# Reshaping a minibinder against a Tenacibaculum lipocalin-like protein

The target is a lipocalin-like domain-containing protein from Tenacibaculum, possibly just one domain of it: MIGCSSNDDIDNNSVSIIGEWTLKAKFSSDGTDKNIDVCEQRSNITYKSNNTFDSNYFRTINGDCTLEDQDQNIEYKVEGNILEITYSYTRNGQTIIDVKKNKIKFPNNNTLETYEINQNGTTDSFPGDVWTKKE

The starting design is an 87-residue minibinder: MSRLFKIRLKDFVGVVEKILEDENFKEVSVEIIDPELGVKRKVTLKYNEKTDTVVVKLEVEQGDKKKILVEEMKKEELKELLKELKQ

Co-folded model of the target and the binder:
Amino acid sequence: MIGCSSNDDIDNNSVSIIGEWTLKAKFSSDGTDKNIDVCEQRSNITYKSNNTFDSNYFRTINGDCTLEDQDQNIEYKVEGNILEITYSYTRNGQTIIDVKKNKIKFPNNNTLETYEINQNGTTDSFPGDVWTKKE
Amino acid sequence: MSRLFKIRLKDFVGVVEKILEDENFKEVSVEIIDPELGVKRKVTLKYNEKTDTVVVKLEVEQGDKKKILVEEMKKEELKELLKELKQ
Repeated sequence: MIGCSSNDDIDNNSVSIIGEWTLKAKFSSDGTDKNIDVCEQRSNITYKSNNTFDSNYFRTINGDCTLEDQDQNIEYKVEGNILEITYSYTRNGQTIIDVKKNKIKFPNNNTLETYEINQNGTTDSFPGDVWTKKE
Repeated sequence: MSRLFKIRLKDFVGVVEKILEDENFKEVSVEIIDPELGVKRKVTLKYNEKTDTVVVKLEVEQGDKKKILVEEMKKEELKELLKELKQ
């Protein structure tokens, strides 16, 4: 009798978030495909081995494919299946630290899914974002 | 419009209001530097007279960290937002 089945652990050691990813798809919390266009699909994020990432998010603004949101050298860490991003900014002479957490999955070696973690600690059933590894 | 954009726009309210006082502006950039903390902040407003819209670009740099946010809105919407943020 086979009484043991492992769903998500087999290839964790062989799959790394490090590298460049391009945005393939976005979904609502109910699983509805947002049908992002080619401009949004140019969005990219690079997780670097020094524990920082760079990201570029594009959207069509006034007819032009525009870089609407960019981060450079923002700190991250991955512990298990949790991606933690730490933002630091200064307001009125004080440093504010803001931490964002997402659950991540690698359905295969070239696909990264990120899931929102709700205030009650539960994870959305569908990924917010789906990313494809850039070769 | 994202809530993060509103939060970060608070650092530029006076500067943006002054830019909007010039009825003929096309594109204006203002950089604000905090030398003690090594923080550079820059706001760029670009006006589209055909649509009466403004593209607002916010940039923040500290050390090797950088953040950019861009939003488009009607000029009157921006004025109303600035009044809201002053409260």

The site lies mostly on the target's strands. Binder strand 4 runs along one of them, pairing its backbone with target Glu68, Gln70 and Gln72, among acidic side chains that include target Asp69 and Asp71. Binder helix 1 and strand 2 reach a second stretch, around target Thr90 and Arg91.

Every structure and every verdict on binding here comes from computation rather than experiment. Each step makes one or more substitutions in the baseline, the best design so far, and is judged against it.

## 1. R8M

Binder Arg8, in helix 1, only grazes target Tyr89 and Arg91. What happens when it becomes an uncharged methionine?

Predicted affinity is about the same, and the baseline stands. Met8 rests against target Tyr89 and binder Leu4 meets target Tyr87, but binder Arg41 now sits near target Arg91, where repulsion may offset the added packing.

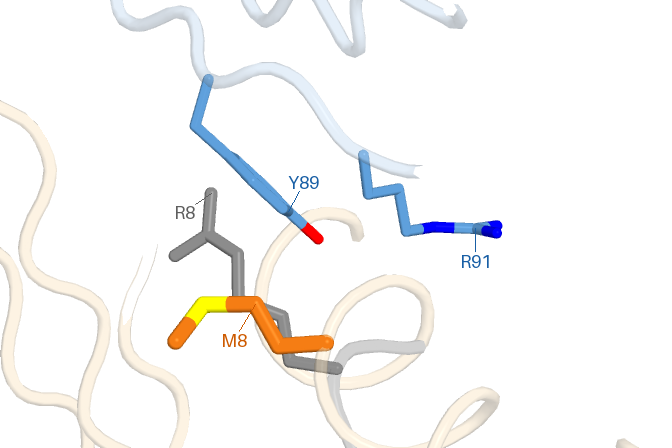
R8M beside target Tyr89 and Arg91, with the old side chain gray, the new one orange and target residues blue. Throughout, dashed lines are the polar contacts of just the one model drawn; a bond that most other predictions lack is treated as absent in the text.

## 2. Q62E

In strand 3, binder Gln62 makes only glancing contact with target Thr90. Does a glutamate, similar in shape but negatively charged, change anything?

The design is predicted to bind more tightly and becomes the baseline. Glu62 lies against target Tyr89 and Thr90 and hydrogen-bonds to both the backbone and side chain of Thr90. These contacts probably help, though they need not be the only way to improve on glutamine.

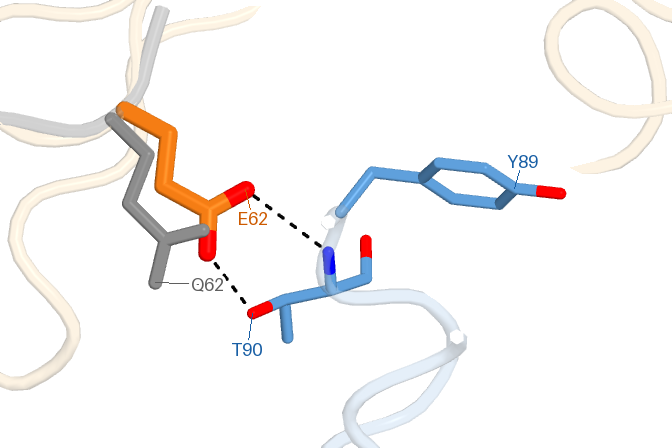
Q62E beside target Tyr89 and Thr90.

## 3. D64E

Binder Asp64, in a loop, rests on target Asn73 and makes a backbone hydrogen bond to it. Does a longer acid matter here?

Predicted affinity hardly moves, so Asp64 stays. Glu64 keeps the hydrogen bond but loses the packing, while binder Lys65 gains hydrogen bonds to target Ser88. A bond made through the backbone plausibly depends little on side-chain length.

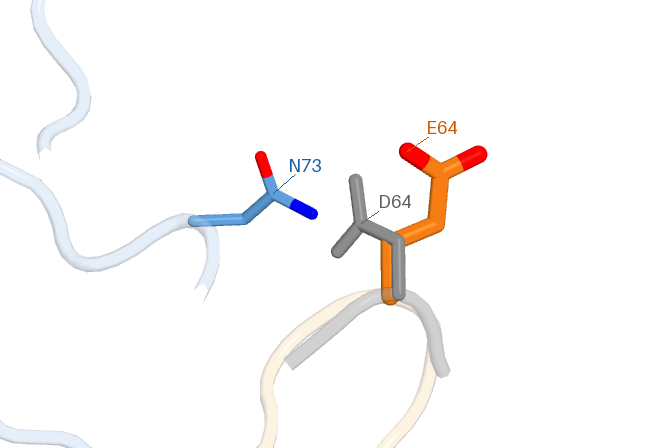
D64E beside target Asn73.

## 4. E71Q

Binder Glu71, in strand 4, forms a salt bridge with target Arg59 in the starting design but only brushes it in the baseline. What does neutralizing it to glutamine do?

The design is predicted to bind about as well, and the substitution is dropped. Gln71 has no lasting target contact, and binder Lys65 gains a hydrogen bond to target Ser88. So loose a charge pair probably contributes little.

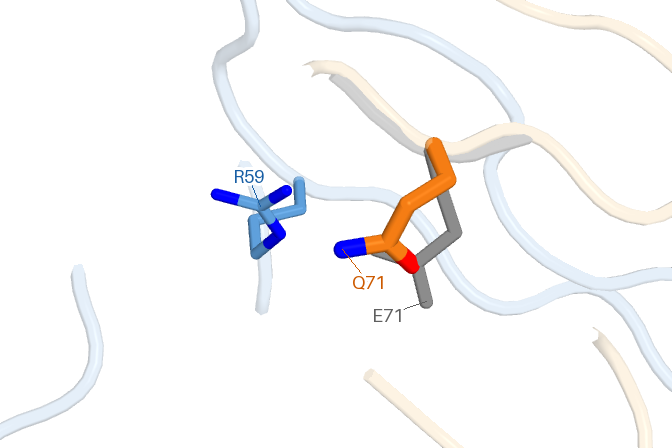
E71Q near target Arg59.

## 5. R8M+I68L

Binder Arg8 now lies against target Tyr89, while binder Ile68, in strand 4, both pairs with target Gln70 through the backbone and packs against it. How do methionine and leucine fare together?

Predicted affinity is higher, and both substitutions enter the baseline. Met8 has no stable target contact, and Leu68 keeps only the backbone pairing. Elsewhere, binder Asp11 gains packing with target Arg91 as binder Lys10 loses it, binder Lys67 meets target Tyr87, and binder Lys65 bonds to the backbone of target Ser88.

The interface may simply settle better. R8M alone is neutral in step 1, which hints at leucine or the combination, but that comparison uses a different baseline.

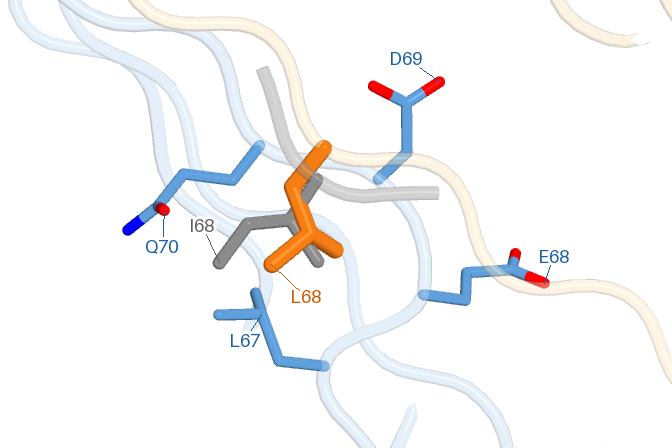
I68L alongside target Leu67, Glu68, Asp69 and Gln70.

## 6. G14P

Binder Gly14, in helix 1, has no persistent contact with the target. What follows when the most flexible residue becomes the most constrained?

Predicted affinity is essentially unchanged, and glycine stays. Pro14 does not engage the target either. Proline often disrupts helices, but any effect here seems not to reach the interface.

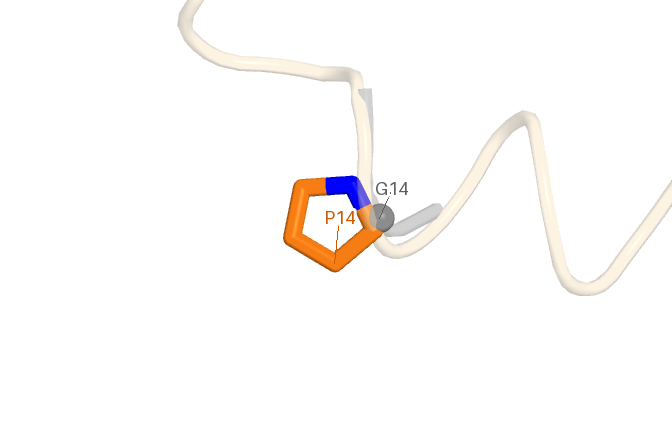
G14P, with no target residue close enough to be drawn.

## 7. N48Q+K67Q

Binder Asn48, in strand 2, skims target Asn62. Binder Lys67, in strand 4, forms salt bridges with target Asp69 and Asp71 and packs against target Asp71 and Tyr87. What if both become glutamine?

The design is predicted to bind far more weakly and is set aside. Gln48 loses touch with the target, and Gln67 trades the salt bridges for packing with target Ile74 and Tyr87 and a bond to the backbone of target Ser88. The binder shifts: its Ser2 and Leu4 find new contacts, but its Glu62 lets go of target Thr90. Losing the positive charge between two acids is a likely cause, though neither substitution is tested alone.

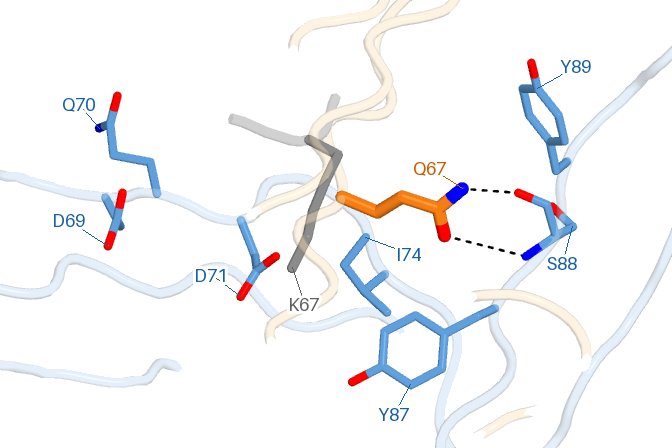
K67Q among target Asp69, Asp71, Ile74, Tyr87 and Ser88.

## 8. D64E

Binder loop residue Asp64 still holds target Asn73 by packing and a backbone hydrogen bond. With Met8 and Leu68 now in the binder, how does glutamate do?

Again there is no real change in predicted affinity, and the baseline stands. This time Glu64 keeps both contacts, suggesting that the two acids are interchangeable here.

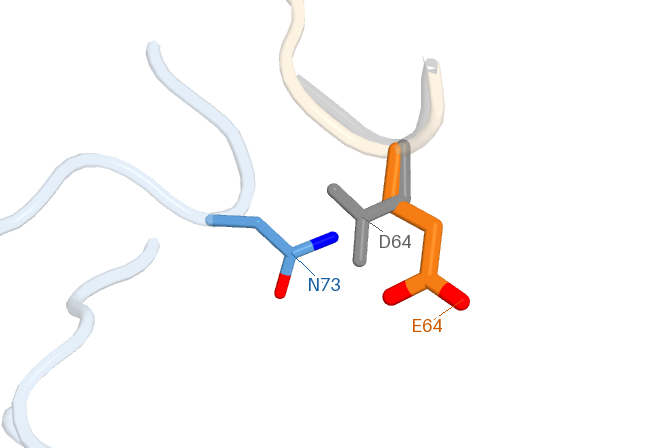
D64E next to target Asn73.

## 9. R41K

In strand 2, binder Arg41 sits close to target Arg91, another positive charge. Does it matter if lysine carries that charge instead?

This design is predicted to bind more tightly, and Lys41 is carried forward. It lies against target Tyr89 and hydrogen-bonds to the backbone of target Thr90. Binder Met8 and Lys10 now reach target Tyr89 and Arg91 respectively, and binder Lys65 exchanges its bond to target Ser88 for a salt bridge with target Glu75. The slimmer lysine probably fits better while easing repulsion from target Arg91.

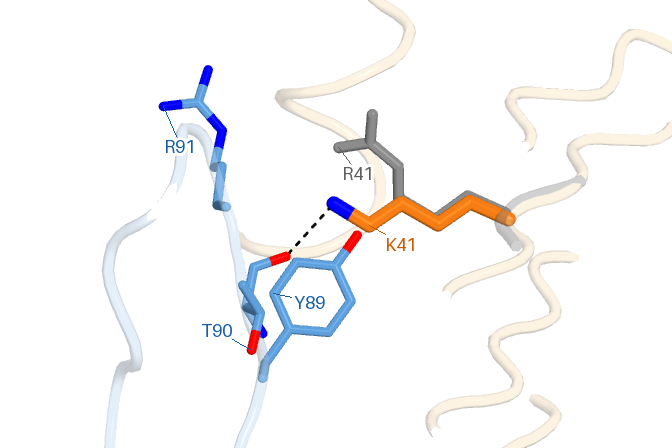
R41K beside target Tyr89, Thr90 and Arg91.

## 10. D11P

Binder Asp11, in helix 1, hydrogen-bonds to target Tyr89 and lies against target Arg91 in a salt bridge. What does proline do at this position?

Predicted affinity is lower, so Asp11 stays. Pro11 keeps none of those contacts, binder Lys10 now brings its like charge close to target Arg91, and binder Lys65 loses target Glu75. The missing acid probably leaves the positive charges unbalanced, and proline may also strain the helix.

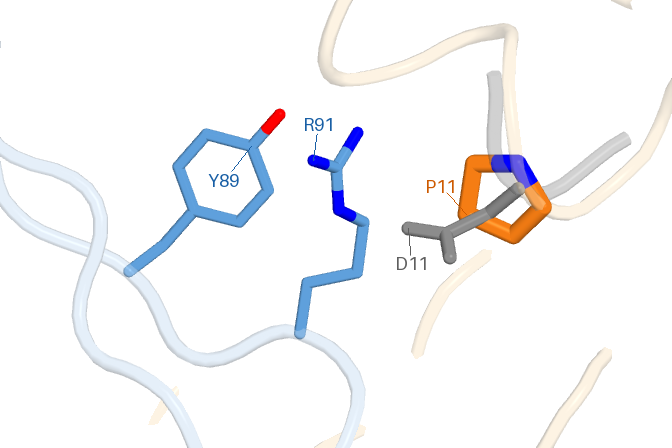
D11P beside target Tyr89 and Arg91.

## 11. K66E+V70I

Binder Lys66 and Val70, in strand 4, pair through the backbone with target Gln72 and Glu68 respectively and pack against them. How does a charge reversal combine with a slightly larger hydrophobic residue?

Predicted affinity is far lower, and neither is kept. Both new residues retain the old contacts, and binder Asp11 even gains packing with target Tyr89, so the contacts do not explain the drop. Longer-range repulsion between binder Glu66 and the acidic target strand is possible, but isoleucine could also be responsible.

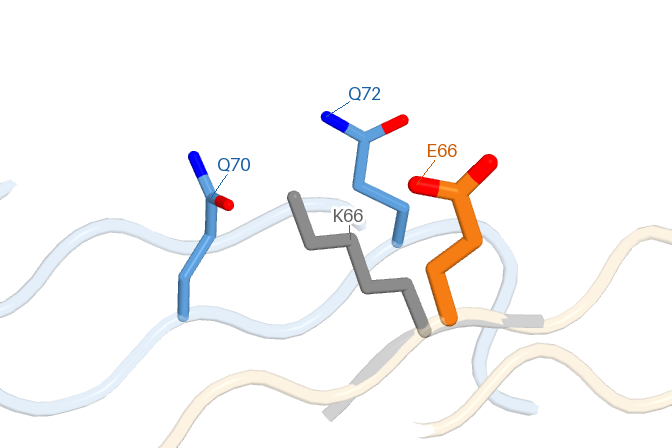
K66E beside target Gln70 and Gln72.

## 12. K41M+K65R

Binder Lys41 touches target Tyr89 and the backbone of Thr90, while binder Lys65, in strand 4, forms a salt bridge with target Glu75. What comes of methionine at the first and arginine at the second?

The pair is predicted to bind more weakly, and both lysines remain. Met41 makes no lasting contact, and Arg65 only brushes target Gln72, Asn73, Ile74 and Ser88. Binder Asp11 and Val60 lose contacts with target Tyr89, and binder Glu62 loses packing with target Thr90. Methionine cannot donate lysine's hydrogen bond, which may matter, as may the lost salt bridge.

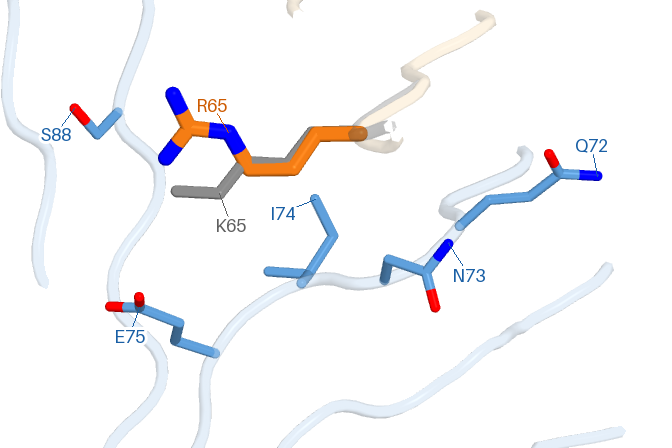
K65R near target Gln72, Asn73, Ile74, Glu75 and Ser88.

## 13. E72A

Binder Glu72, in strand 4, leans on target Ile61. What happens when it is trimmed to alanine?

Predicted affinity stays about level, and the baseline is unchanged. Ala72 scarcely reaches target Ile61, so this packing appears to contribute little.

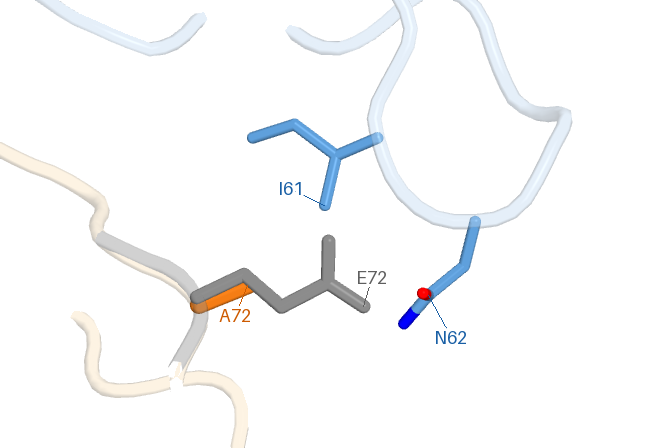
E72A near target Ile61 and Asn62.

## 14. K41W+E62H

Binder Lys41 and Glu62 both rest against target Tyr89 and hydrogen-bond to target Thr90. How do two aromatic rings, tryptophan and histidine, compare?

The design is predicted to bind more weakly and is dropped. Neither ring holds a target contact, and binder Met8 and Lys10 lose target Tyr89 and Arg91 respectively. The bulkier pair may fit this patch poorly, though the effect cannot be divided between them.

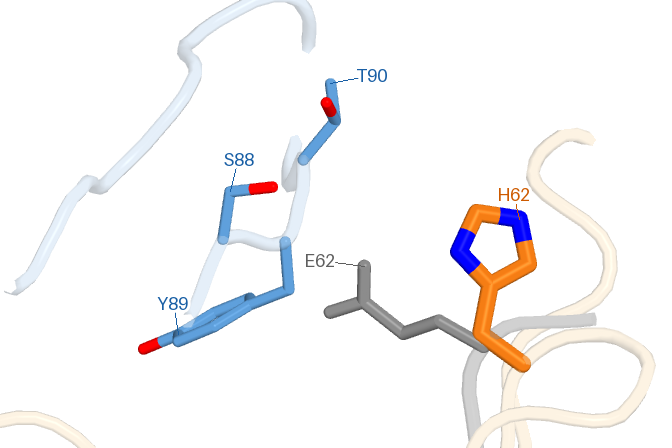
E62H near target Ser88, Tyr89 and Thr90.

## 15. D11N+L69V

Binder Asp11 engages target Tyr89 and Arg91, and binder Leu69, in strand 4, lies against target Asp69. What if the acid becomes an amide and the leucine shortens to valine?

Predicted affinity is much lower, and the baseline stands. Asn11 still rests on target Arg91 but loses the salt bridge and the bond to target Tyr89, while Val69 hardly reaches target Glu68 and Asp69. Binder Lys41 and Lys67 also lose their packing with the target's tyrosines. Lost charge pairing and thinner packing may both contribute.

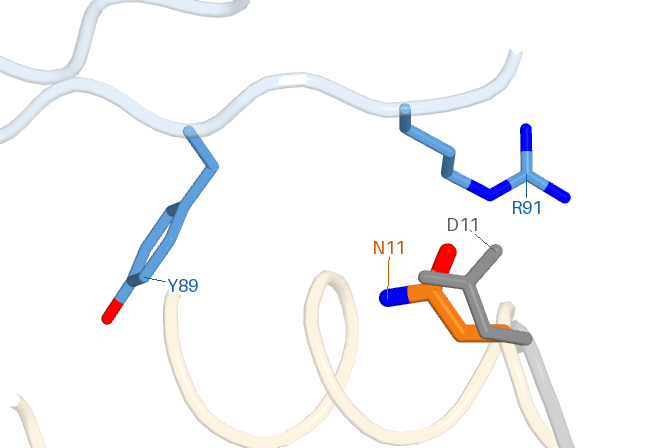
D11N beside target Tyr89 and Arg91.

## 16. E62F

Binder Glu62 packs against target Tyr89 and Thr90 and hydrogen-bonds to the latter. What does phenylalanine do in its place?

The design is predicted to bind about as tightly, and Glu62 stays. Phe62 has no stable target contact. Binder Lys10 gains a backbone hydrogen bond to target Arg91, and binder Lys65 moves from target Glu75 to Asn73. These adjustments may compensate, and the glutamate's hydrogen bonds appear not to be indispensable.

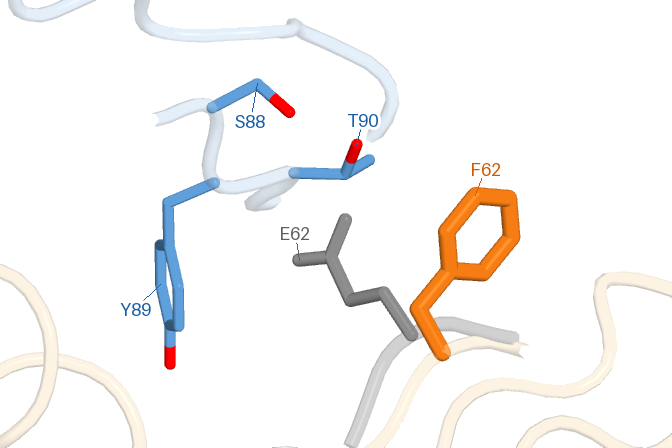
E62F near target Ser88, Tyr89 and Thr90.

## 17. R3I+K41R

Binder Arg3, in helix 1, forms a salt bridge with target Asp98, and binder Lys41 contacts target Tyr89 and Thr90. How does isoleucine at the first go with a return to arginine at the second?

Predicted affinity is lower, so neither is adopted. Neither new residue keeps hold of the target, and binder Ile7, Lys65 and Lys67 lose target Ile96, Glu75 and Tyr87 respectively. This agrees with the preference for lysine in step 9, though the lost bridge to target Asp98 may add to the cost.

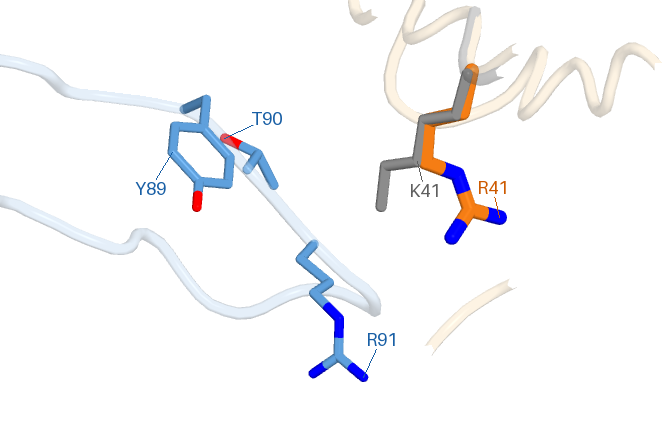
K41R near target Tyr89, Thr90 and Arg91.

## 18. I7M+V70H

Binder Ile7, in helix 1, sits against target Tyr89 and Ile96, while binder Val70 packs and pairs backbones with target Glu68. What do methionine and histidine bring?

The design is predicted to bind much more weakly and is discarded. Met7 keeps only target Ile96. His70 touches target Ile61 and Glu68 and bonds to the latter's backbone, but the backbone-to-backbone pairing is gone. Although binder Leu68 gains packing with target Gln70, a loosened strand, reduced contact with target Tyr89, or both could explain the loss.

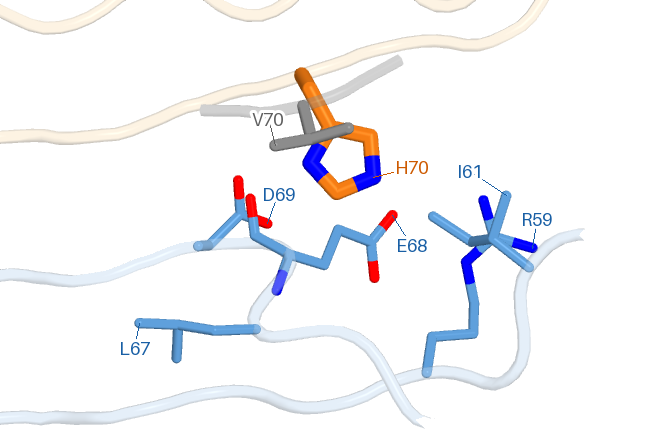
V70H among target Arg59, Ile61, Leu67, Glu68 and Asp69.

## 19. D11N+L68N

Binder Asp11 bonds to target Tyr89 and bridges to target Arg91, and binder Leu68 meets target Gln70 through the backbone alone. What if both become asparagine?

Predicted affinity is far lower, and the baseline is kept. Asn11 retains only its packing with target Arg91, and binder Lys41 slips off target Tyr89. Asn68 keeps the pairing and adds a hydrogen bond to target Gln70. The parallel with step 15 points toward D11N without isolating it, and asparagine also generally suits strands less well than leucine.

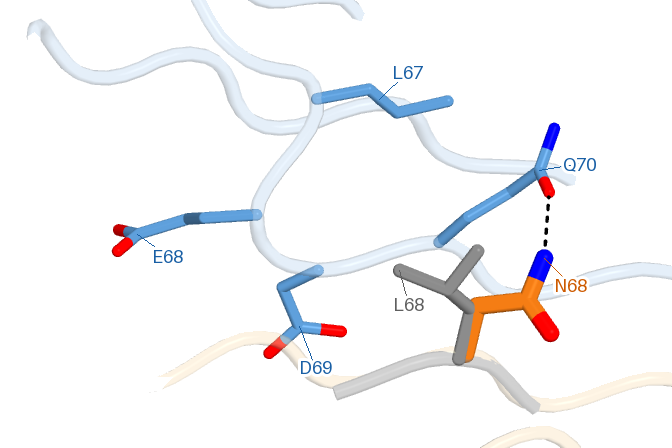
L68N alongside target Leu67, Glu68, Asp69 and Gln70.

## The final design and what the target wants

The best design is the baseline from step 9, which carries R8M+R41K+Q62E+I68L and is predicted to bind far more tightly than the start.

Its sequence is: MSRLFKIMLKDFVGVVEKILEDENFKEVSVEIIDPELGVKKKVTLKYNEKTDTVVVKLEVEEGDKKKLLVEEMKKEELKELLKELKQ

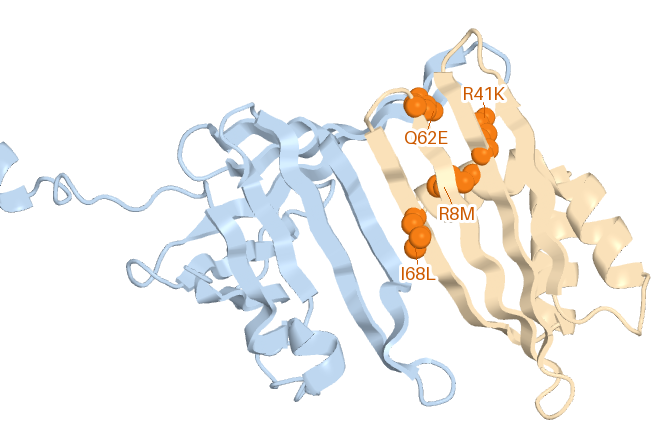
The whole final complex, with the target pale blue, the binder pale orange and the side chains that differ from the start as orange spheres.

The predictions favor a binder that holds two patches. On the acidic target strand, binder positions 66, 68 and 70 supply backbone pairing, with lysine, leucine and valine the best combination tried, while binder Lys67 bridges target Asp69 and Asp71. Around target Tyr89, Thr90 and Arg91, they favor an acid at binder position 11 and lysine rather than arginine at 41, supported by hydrophobic binder Ile7, Met8 and Val60. At binder position 62, glutamate improves on glutamine, though phenylalanine does about as well. Binder positions 14, 64, 71 and 72 tolerate the substitutions tried.

The predictions argue against removing the binder's acid at 11, removing positive charge at 66 or 67, replacing its Lys41, or disturbing the strand pairing at 70. Most of these warnings rest on paired substitutions, so they are less certain for any single residue. Overall, the computed results favor an intact paired strand, positive charge facing the target's acids, and negative charge facing target Arg91.